# Designing an antibody Fv against an anti-sigma factor antagonist

This site on the anti-sigma factor antagonist from Proteinivorax poses a mixed chemical problem. Its helices expose glycines, serines and hydrophobic side chains beside charges of both signs, so a binder must cover nonpolar surface while accommodating the polar groups around it. All structures and outcomes described here are computed predictions, not experimental measurements.

Target sequence: MNIKFIYENNCIIAVVDGELDHHTGGKVREKLKKEIEKDLASNLIIDCEKLKFMDSSGLGVILGRYKELSAKDCNLILSGLRPNIKKVINLSGVDKIIKCYPDLNSAKSAVKEEY

Starting Fv: VH: EVQLQQSGPELVQPGASVKISCKTSGYTFTSYANHWVKQSHGKSLEWIGGIKGRSGKISYKQSFKDKATLTVDKSSSTAYMELNSLTSEDSAVYYCATNDAEYWGQGTLVTVSA VL: DILLTQSPAILSVSPGERVSFSCRASQSVLQFLHWFQQRINGSPRLLIEYADYLASGIPSRFSGSGSGTDFTLTINSVESEDIADYYCQQGYSDPETFGSGTKLEIK

Numbering is sequential along each chain. Binder residues are marked VH or VL, and unmarked residues belong to the target. Each step edits the incumbent, the best design so far, and is compared with it.

Step 1. What happens when VH Asn99 to Glu in CDR-H3 is paired with VL Tyr53 to Asn in CDR-L2? Result: predicted affinity increases, and both edits are kept. VL Tyr53 lies against Gly26 and Arg29, whereas the smaller Asn meets Ser57 and hydrogen-bonds to its backbone and side chain. VH position 99 only grazes the target before and after. The amide's fit to Ser57 is the likelier cause, though the edits are not separated.

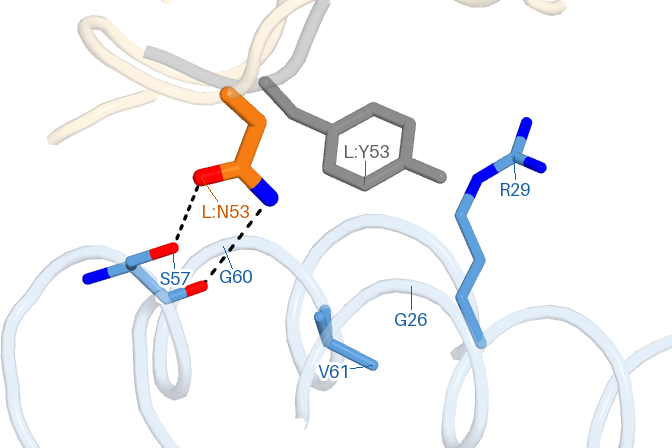
VL Tyr53 to Asn, with the old side chain gray, the new one orange, and target residues including Gly26, Arg29 and Ser57 blue. Dashes in these pictures mark polar contacts in a single prediction; the text goes by what most predictions agree on, which may be fewer bonds.

Step 2. How do VH Arg54 to Lys in CDR-H2 and VL Leu30 to Phe in CDR-L1 fare? Result: predicted affinity decreases sharply, so the incumbent stays. VH position 54 trades a salt bridge with Asp39 for packing on Asp73, and VL position 30 loses its faint contact with Ser92, Gly93 and Ile97. The binder shifts, costing VH Lys52 its bonds to Ser70 and Asp73, and VL Phe32 its contact with Lys67. Either edit could be responsible.

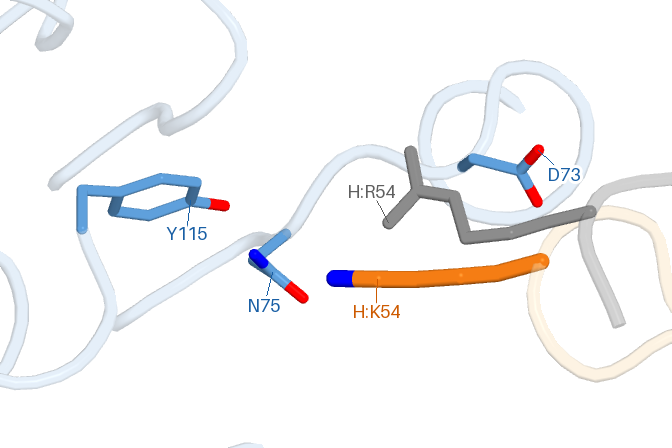
VH Arg54 to Lys near Asp73, Asn75 and Tyr115, with the old binder laid onto the new pose.

Step 3. What follows from VL Leu30 to Ile with VL Gly91 to Ser in CDR-L3? Result: predicted affinity increases, giving a new incumbent with both edits. Ile settles against Ser92, which Leu only brushes, while VL position 91 keeps its backbone hydrogen bond to Lys67. VL Gln31 gains packing on Ser56, and VL Phe32 on Tyr66. The branching of Ile near the backbone may seat CDR-L1 better, but the credit belongs to the pair.

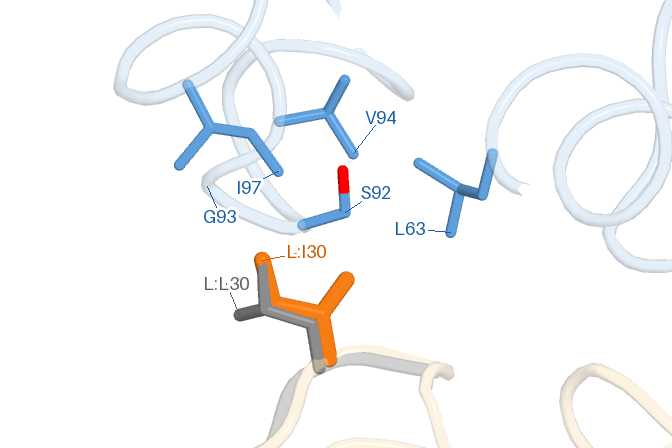
VL Leu30 to Ile beside Ser92, Gly93, Val94 and Ile97.

Step 4. What is the effect of VH Tyr32 to Leu in CDR-H1 plus VL Asp52 to Ile in CDR-L2? Result: predicted affinity is about the same, and neither edit is kept. The nonpolar replacements give up hydrogen bonds to Glu37 and Ser56 respectively, although VL Ile52 rests on Ser56 and Ser57. Those bonds may be worth little, since water can also satisfy exposed polar groups.

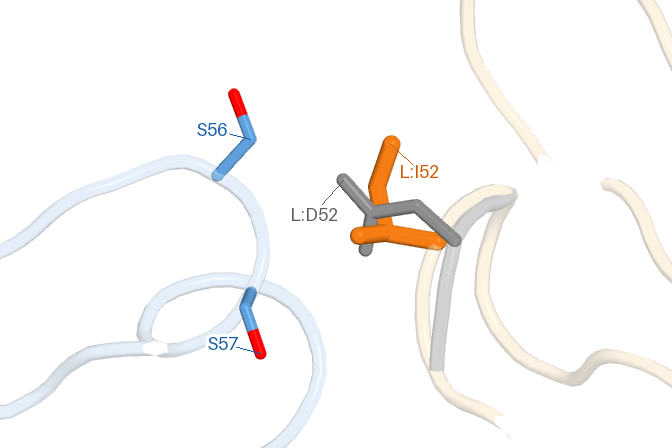
VL Asp52 to Ile beside Ser56 and Ser57.

Step 5. How does the design respond to VH Glu99 to Trp and, in CDR-L1, VL Gln31 to Lys? Result: predicted affinity holds level, and the incumbent remains. Trp turns a glancing contact into packing on Lys67, Glu68 and Ala71. VL Lys31 still touches Leu59 and bonds to the side chain of Ser56 instead of its backbone. CDR-H1 gains hydrogen bonds while CDR-H2 loses contacts with Ser70, Ala71 and Asp73, so gains and losses may cancel.

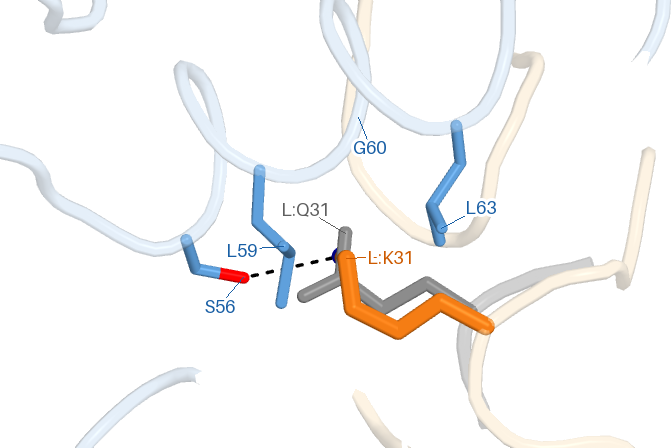
VL Gln31 to Lys with Ser56, Leu59, Gly60 and Leu63.

Step 6. What comes of VL Ile30 to Phe together with the framework edit VL Glu49 to Asn? Result: a large decrease in predicted affinity rules the pair out. Phe contacts Gly93 and Ile97 instead of Ser92, and neutral Asn loses the salt bridge to Arg29. VL Gln31 also stops packing on Ser56. The missing charge pair may matter, as may the bulky ring shared with step 2.

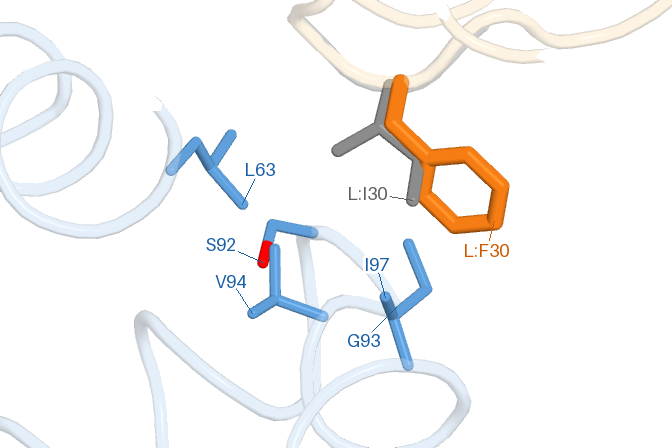
VL Ile30 to Phe near Ser92, Gly93 and Ile97.

Step 7. What do VH Ser55 to Asn in CDR-H2 and VH Glu99 to Leu do? Result: predicted affinity hardly moves, so the incumbent stands. The longer Asn hydrogen-bonds to Asp73, which Ser scarcely reaches, and Leu loses the faint contact with Lys67 and Ala71. An added hydrogen bond need not improve a design.

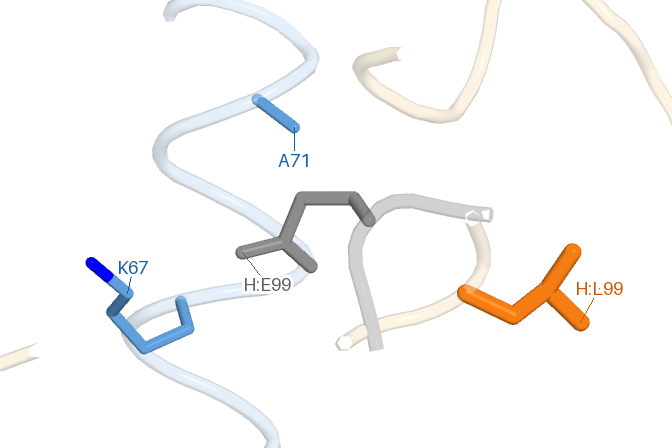
VH Glu99 to Leu with Lys67 and Ala71.

Step 8. How do VH Tyr32 to Gly and, in CDR-H2, VH Lys57 to Arg compare with the incumbent? Result: predicted affinity is similar, and the edits are dropped. Gly cannot keep the side-chain bond to Glu37, and Arg loses the salt bridge to Asp73 despite retaining the charge. New contacts from VH Arg54 to Lys72 and Asp73 may compensate.

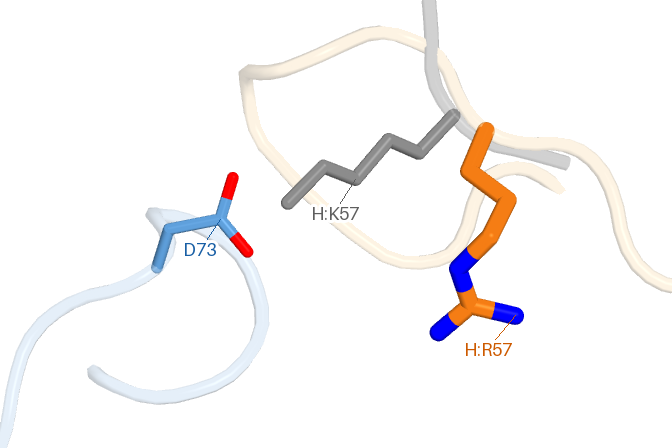
VH Lys57 to Arg near Asp73.

Step 9. What happens with VH Tyr32 to Ser and VL Ser91 to Phe? Result: predicted affinity decreases, and the incumbent is retained. The Glu37 bond goes, while Phe keeps the backbone bond to Lys67 and adds packing there. VH Lys52 loses its Ser70 hydrogen bond and Asp73 salt bridge. Because steps 4 and 8 tolerate the loss of VH Tyr32, the bulk of VL Phe91 is the stronger suspect.

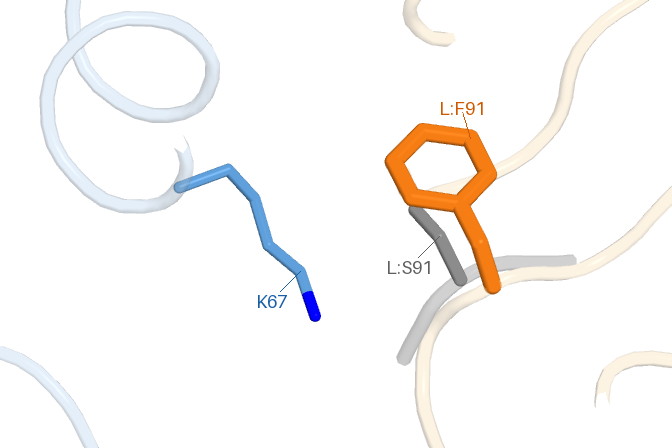
VL Ser91 to Phe beside Lys67.

Step 10. Where do VH Glu99 to Thr and VL Ser91 to Asp lead? Result: there is no clear change in predicted affinity, and neither is adopted. Thr makes firmer contact with Ala71. Asp preserves the backbone bond and lies against Lys67, but VL Tyr50 loses its own contact with that lysine. Placing an acid here yields no salt bridge.

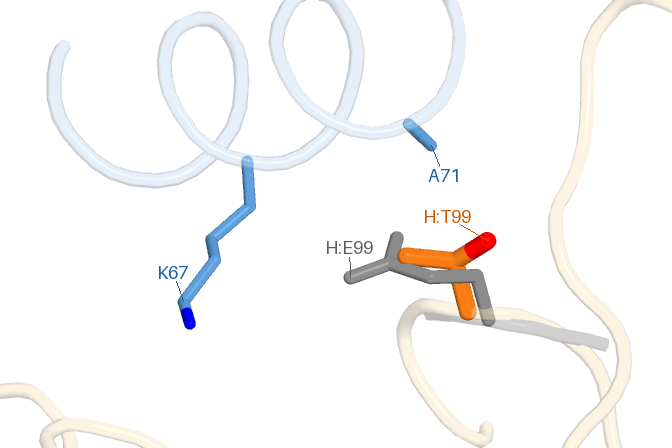
VH Glu99 to Thr with Lys67 and Ala71.

Step 11. What follows from two CDR-L2 edits, VL Tyr50 to Trp and VL Asn53 to Glu? Result: predicted affinity decreases greatly, and both are discarded. In the incumbent, VL Tyr50 covers Gly60, Leu63, Gly64 and Lys67, and VL Asn53 bonds to Ser57. The edited binder cannot be placed reliably, so no new contacts explain the loss. Trp may be too large, or Glu, lacking the amide's hydrogen-bond donor, may suit Ser57 poorly.

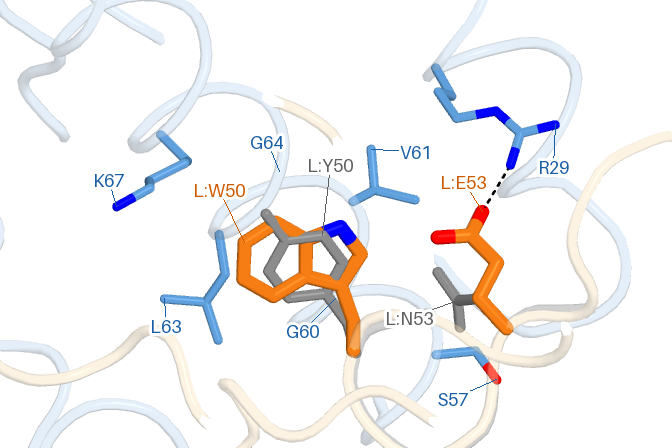
VL Tyr50 to Trp and VL Asn53 to Glu with Ser57, Gly60, Leu63, Gly64 and Lys67.

Step 12. How does VH Tyr32 to Leu fare alongside VL Ser91 to Thr? Result: the incumbent stays, with predicted affinity essentially unchanged. The Glu37 bond again disappears, and Thr maintains the bond to Lys67. That bond uses the binder's backbone, which probably explains why it survives such different side chains.

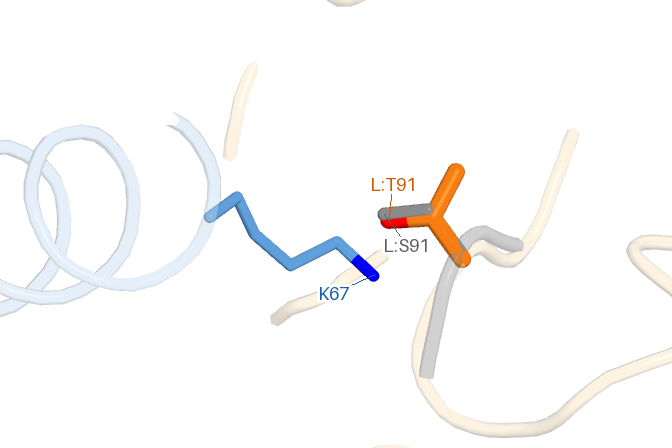
VL Ser91 to Thr beside Lys67.

Step 13. What is the effect of VH Ala33 to Glu in CDR-H1 with VL Asp52 to Tyr? Result: predicted affinity stays level, and neither edit carries forward. Glu, like Ala, only skims Ala71. Tyr gives up the Ser56 hydrogen bond and rests on Ser56 and Ser57, suggesting that this position has room to spare.

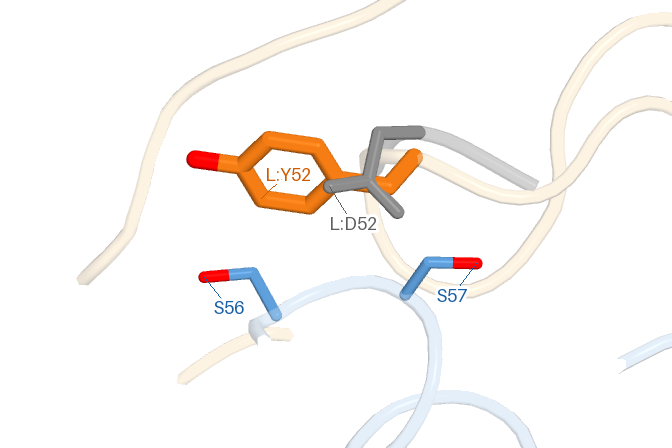
VL Asp52 to Tyr beside Ser56 and Ser57.

Step 14. What comes of VH Tyr32 to Asn with VL Phe32 to His in CDR-L1? Result: predicted affinity decreases steeply, and the pair is rejected. VL Phe32 packs among Leu63, Tyr66, Lys67 and Ile97, whereas His merely brushes Leu63. The binder shifts, VH position 32 exchanges its Glu37 bond for a slight touch on Asp73, and VH Lys52 loses its hold on Ser70, Ala71 and Asp73. Since VH Tyr32 is replaceable in other steps, the likelier cause is the smaller, more polar ring on a hydrophobic patch.

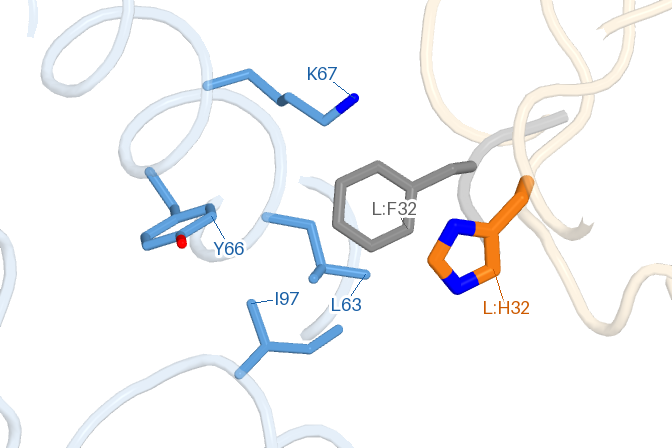
VL Phe32 to His with Leu63, Tyr66, Lys67 and Ile97.

Step 15. What do VH Glu99 to Asp and VH Glu102 to Ile, both in CDR-H3, do? Result: predicted affinity is little changed, leaving the incumbent in place. Asp remains at the fringe near Ala71, and Ile removes a salt bridge to Arg29. That bridge appears dispensable, perhaps because VL Glu49 also pairs with Arg29.

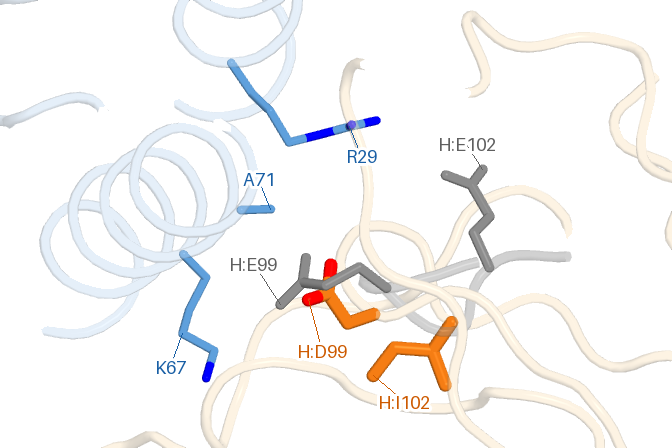
VH Glu99 to Asp and VH Glu102 to Ile with Arg29, Lys67 and Ala71.

Step 16. How does the design respond to VL Tyr50 to Lys and VL Asp52 to Ser? Result: predicted affinity decreases, so neither is kept. Lys still reaches Gly60 and Leu63 but not Gly64 or Lys67. Ser loses the Ser56 hydrogen bond, and VL Asn53 loses its bond to the Ser57 side chain. A new salt bridge from VH Glu99 to Lys67 does not make up the difference. Glycines leave a flat helix face that suits a ring, so losing Tyr plausibly matters most, though Ser may contribute.

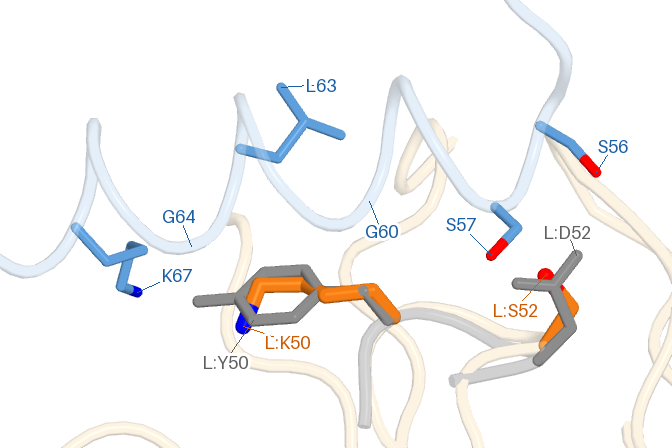
VL Tyr50 to Lys and VL Asp52 to Ser with Ser56, Ser57, Gly60, Leu63, Gly64 and Lys67.

Step 17. What happens when VL Asp52 to Ile joins VL Tyr92 to Phe in CDR-L3? Result: predicted affinity is about equal, and the incumbent remains. Ile again loses the Ser56 bond and lies against Ser56 and Ser57. Either ring at VL position 92 only grazes Ile97, so the hydroxyl seems to matter little.

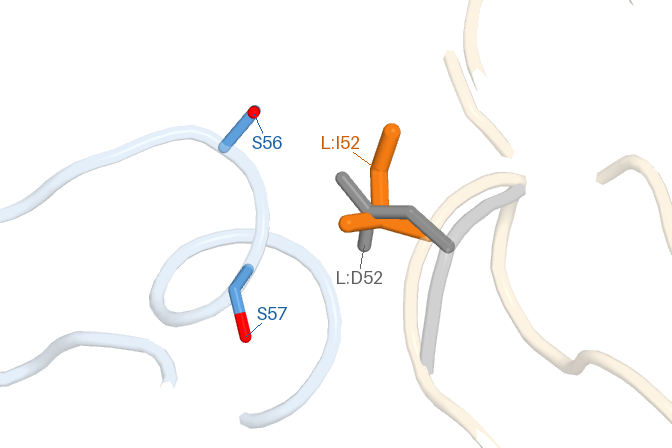
VL Asp52 to Ile with Ser56 and Ser57.

The best design overall comes from step 3 and carries VH Asn99 to Glu, VL Leu30 to Ile, VL Tyr53 to Asn and VL Gly91 to Ser. Its predicted affinity is far above that of the start, and its interface is modelled with confidence.

Final Fv: VH: EVQLQQSGPELVQPGASVKISCKTSGYTFTSYANHWVKQSHGKSLEWIGGIKGRSGKISYKQSFKDKATLTVDKSSSTAYMELNSLTSEDSAVYYCATEDAEYWGQGTLVTVSA VL: DILLTQSPAILSVSPGERVSFSCRASQSVIQFLHWFQQRINGSPRLLIEYADNLASGIPSRFSGSGSGTDFTLTINSVESEDIADYYCQQSYSDPETFGSGTKLEIK

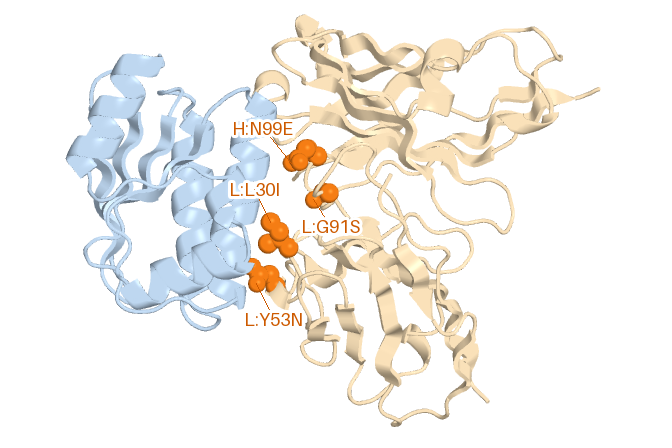
The whole final complex, with the target pale blue, the binder pale orange, and side chains that differ from the start as orange spheres.

The predictions favor an aromatic core, with VL Phe32 on the patch around Leu63 and Ile97 and VL Tyr50 over Gly60 and Gly64. Around it they favor Ile at VL 30 against Ser92, a small amide at VL 53 for Ser57, and a compact residue at VL 91, whose backbone bonds to Lys67. They also favor keeping VL Glu49 paired with Arg29 and VH Lys52 with Asp73, as every loss of either bridge accompanies a decrease in predicted affinity. VH 32, VH 99 and VL 52 accept varied side chains. The choices to avoid are Phe at VL 30 or 91, His at VL 32, Asn at VL 49, Trp or Lys at VL 50, and Glu at VL 53, although each of these judgments is inferred from paired edits.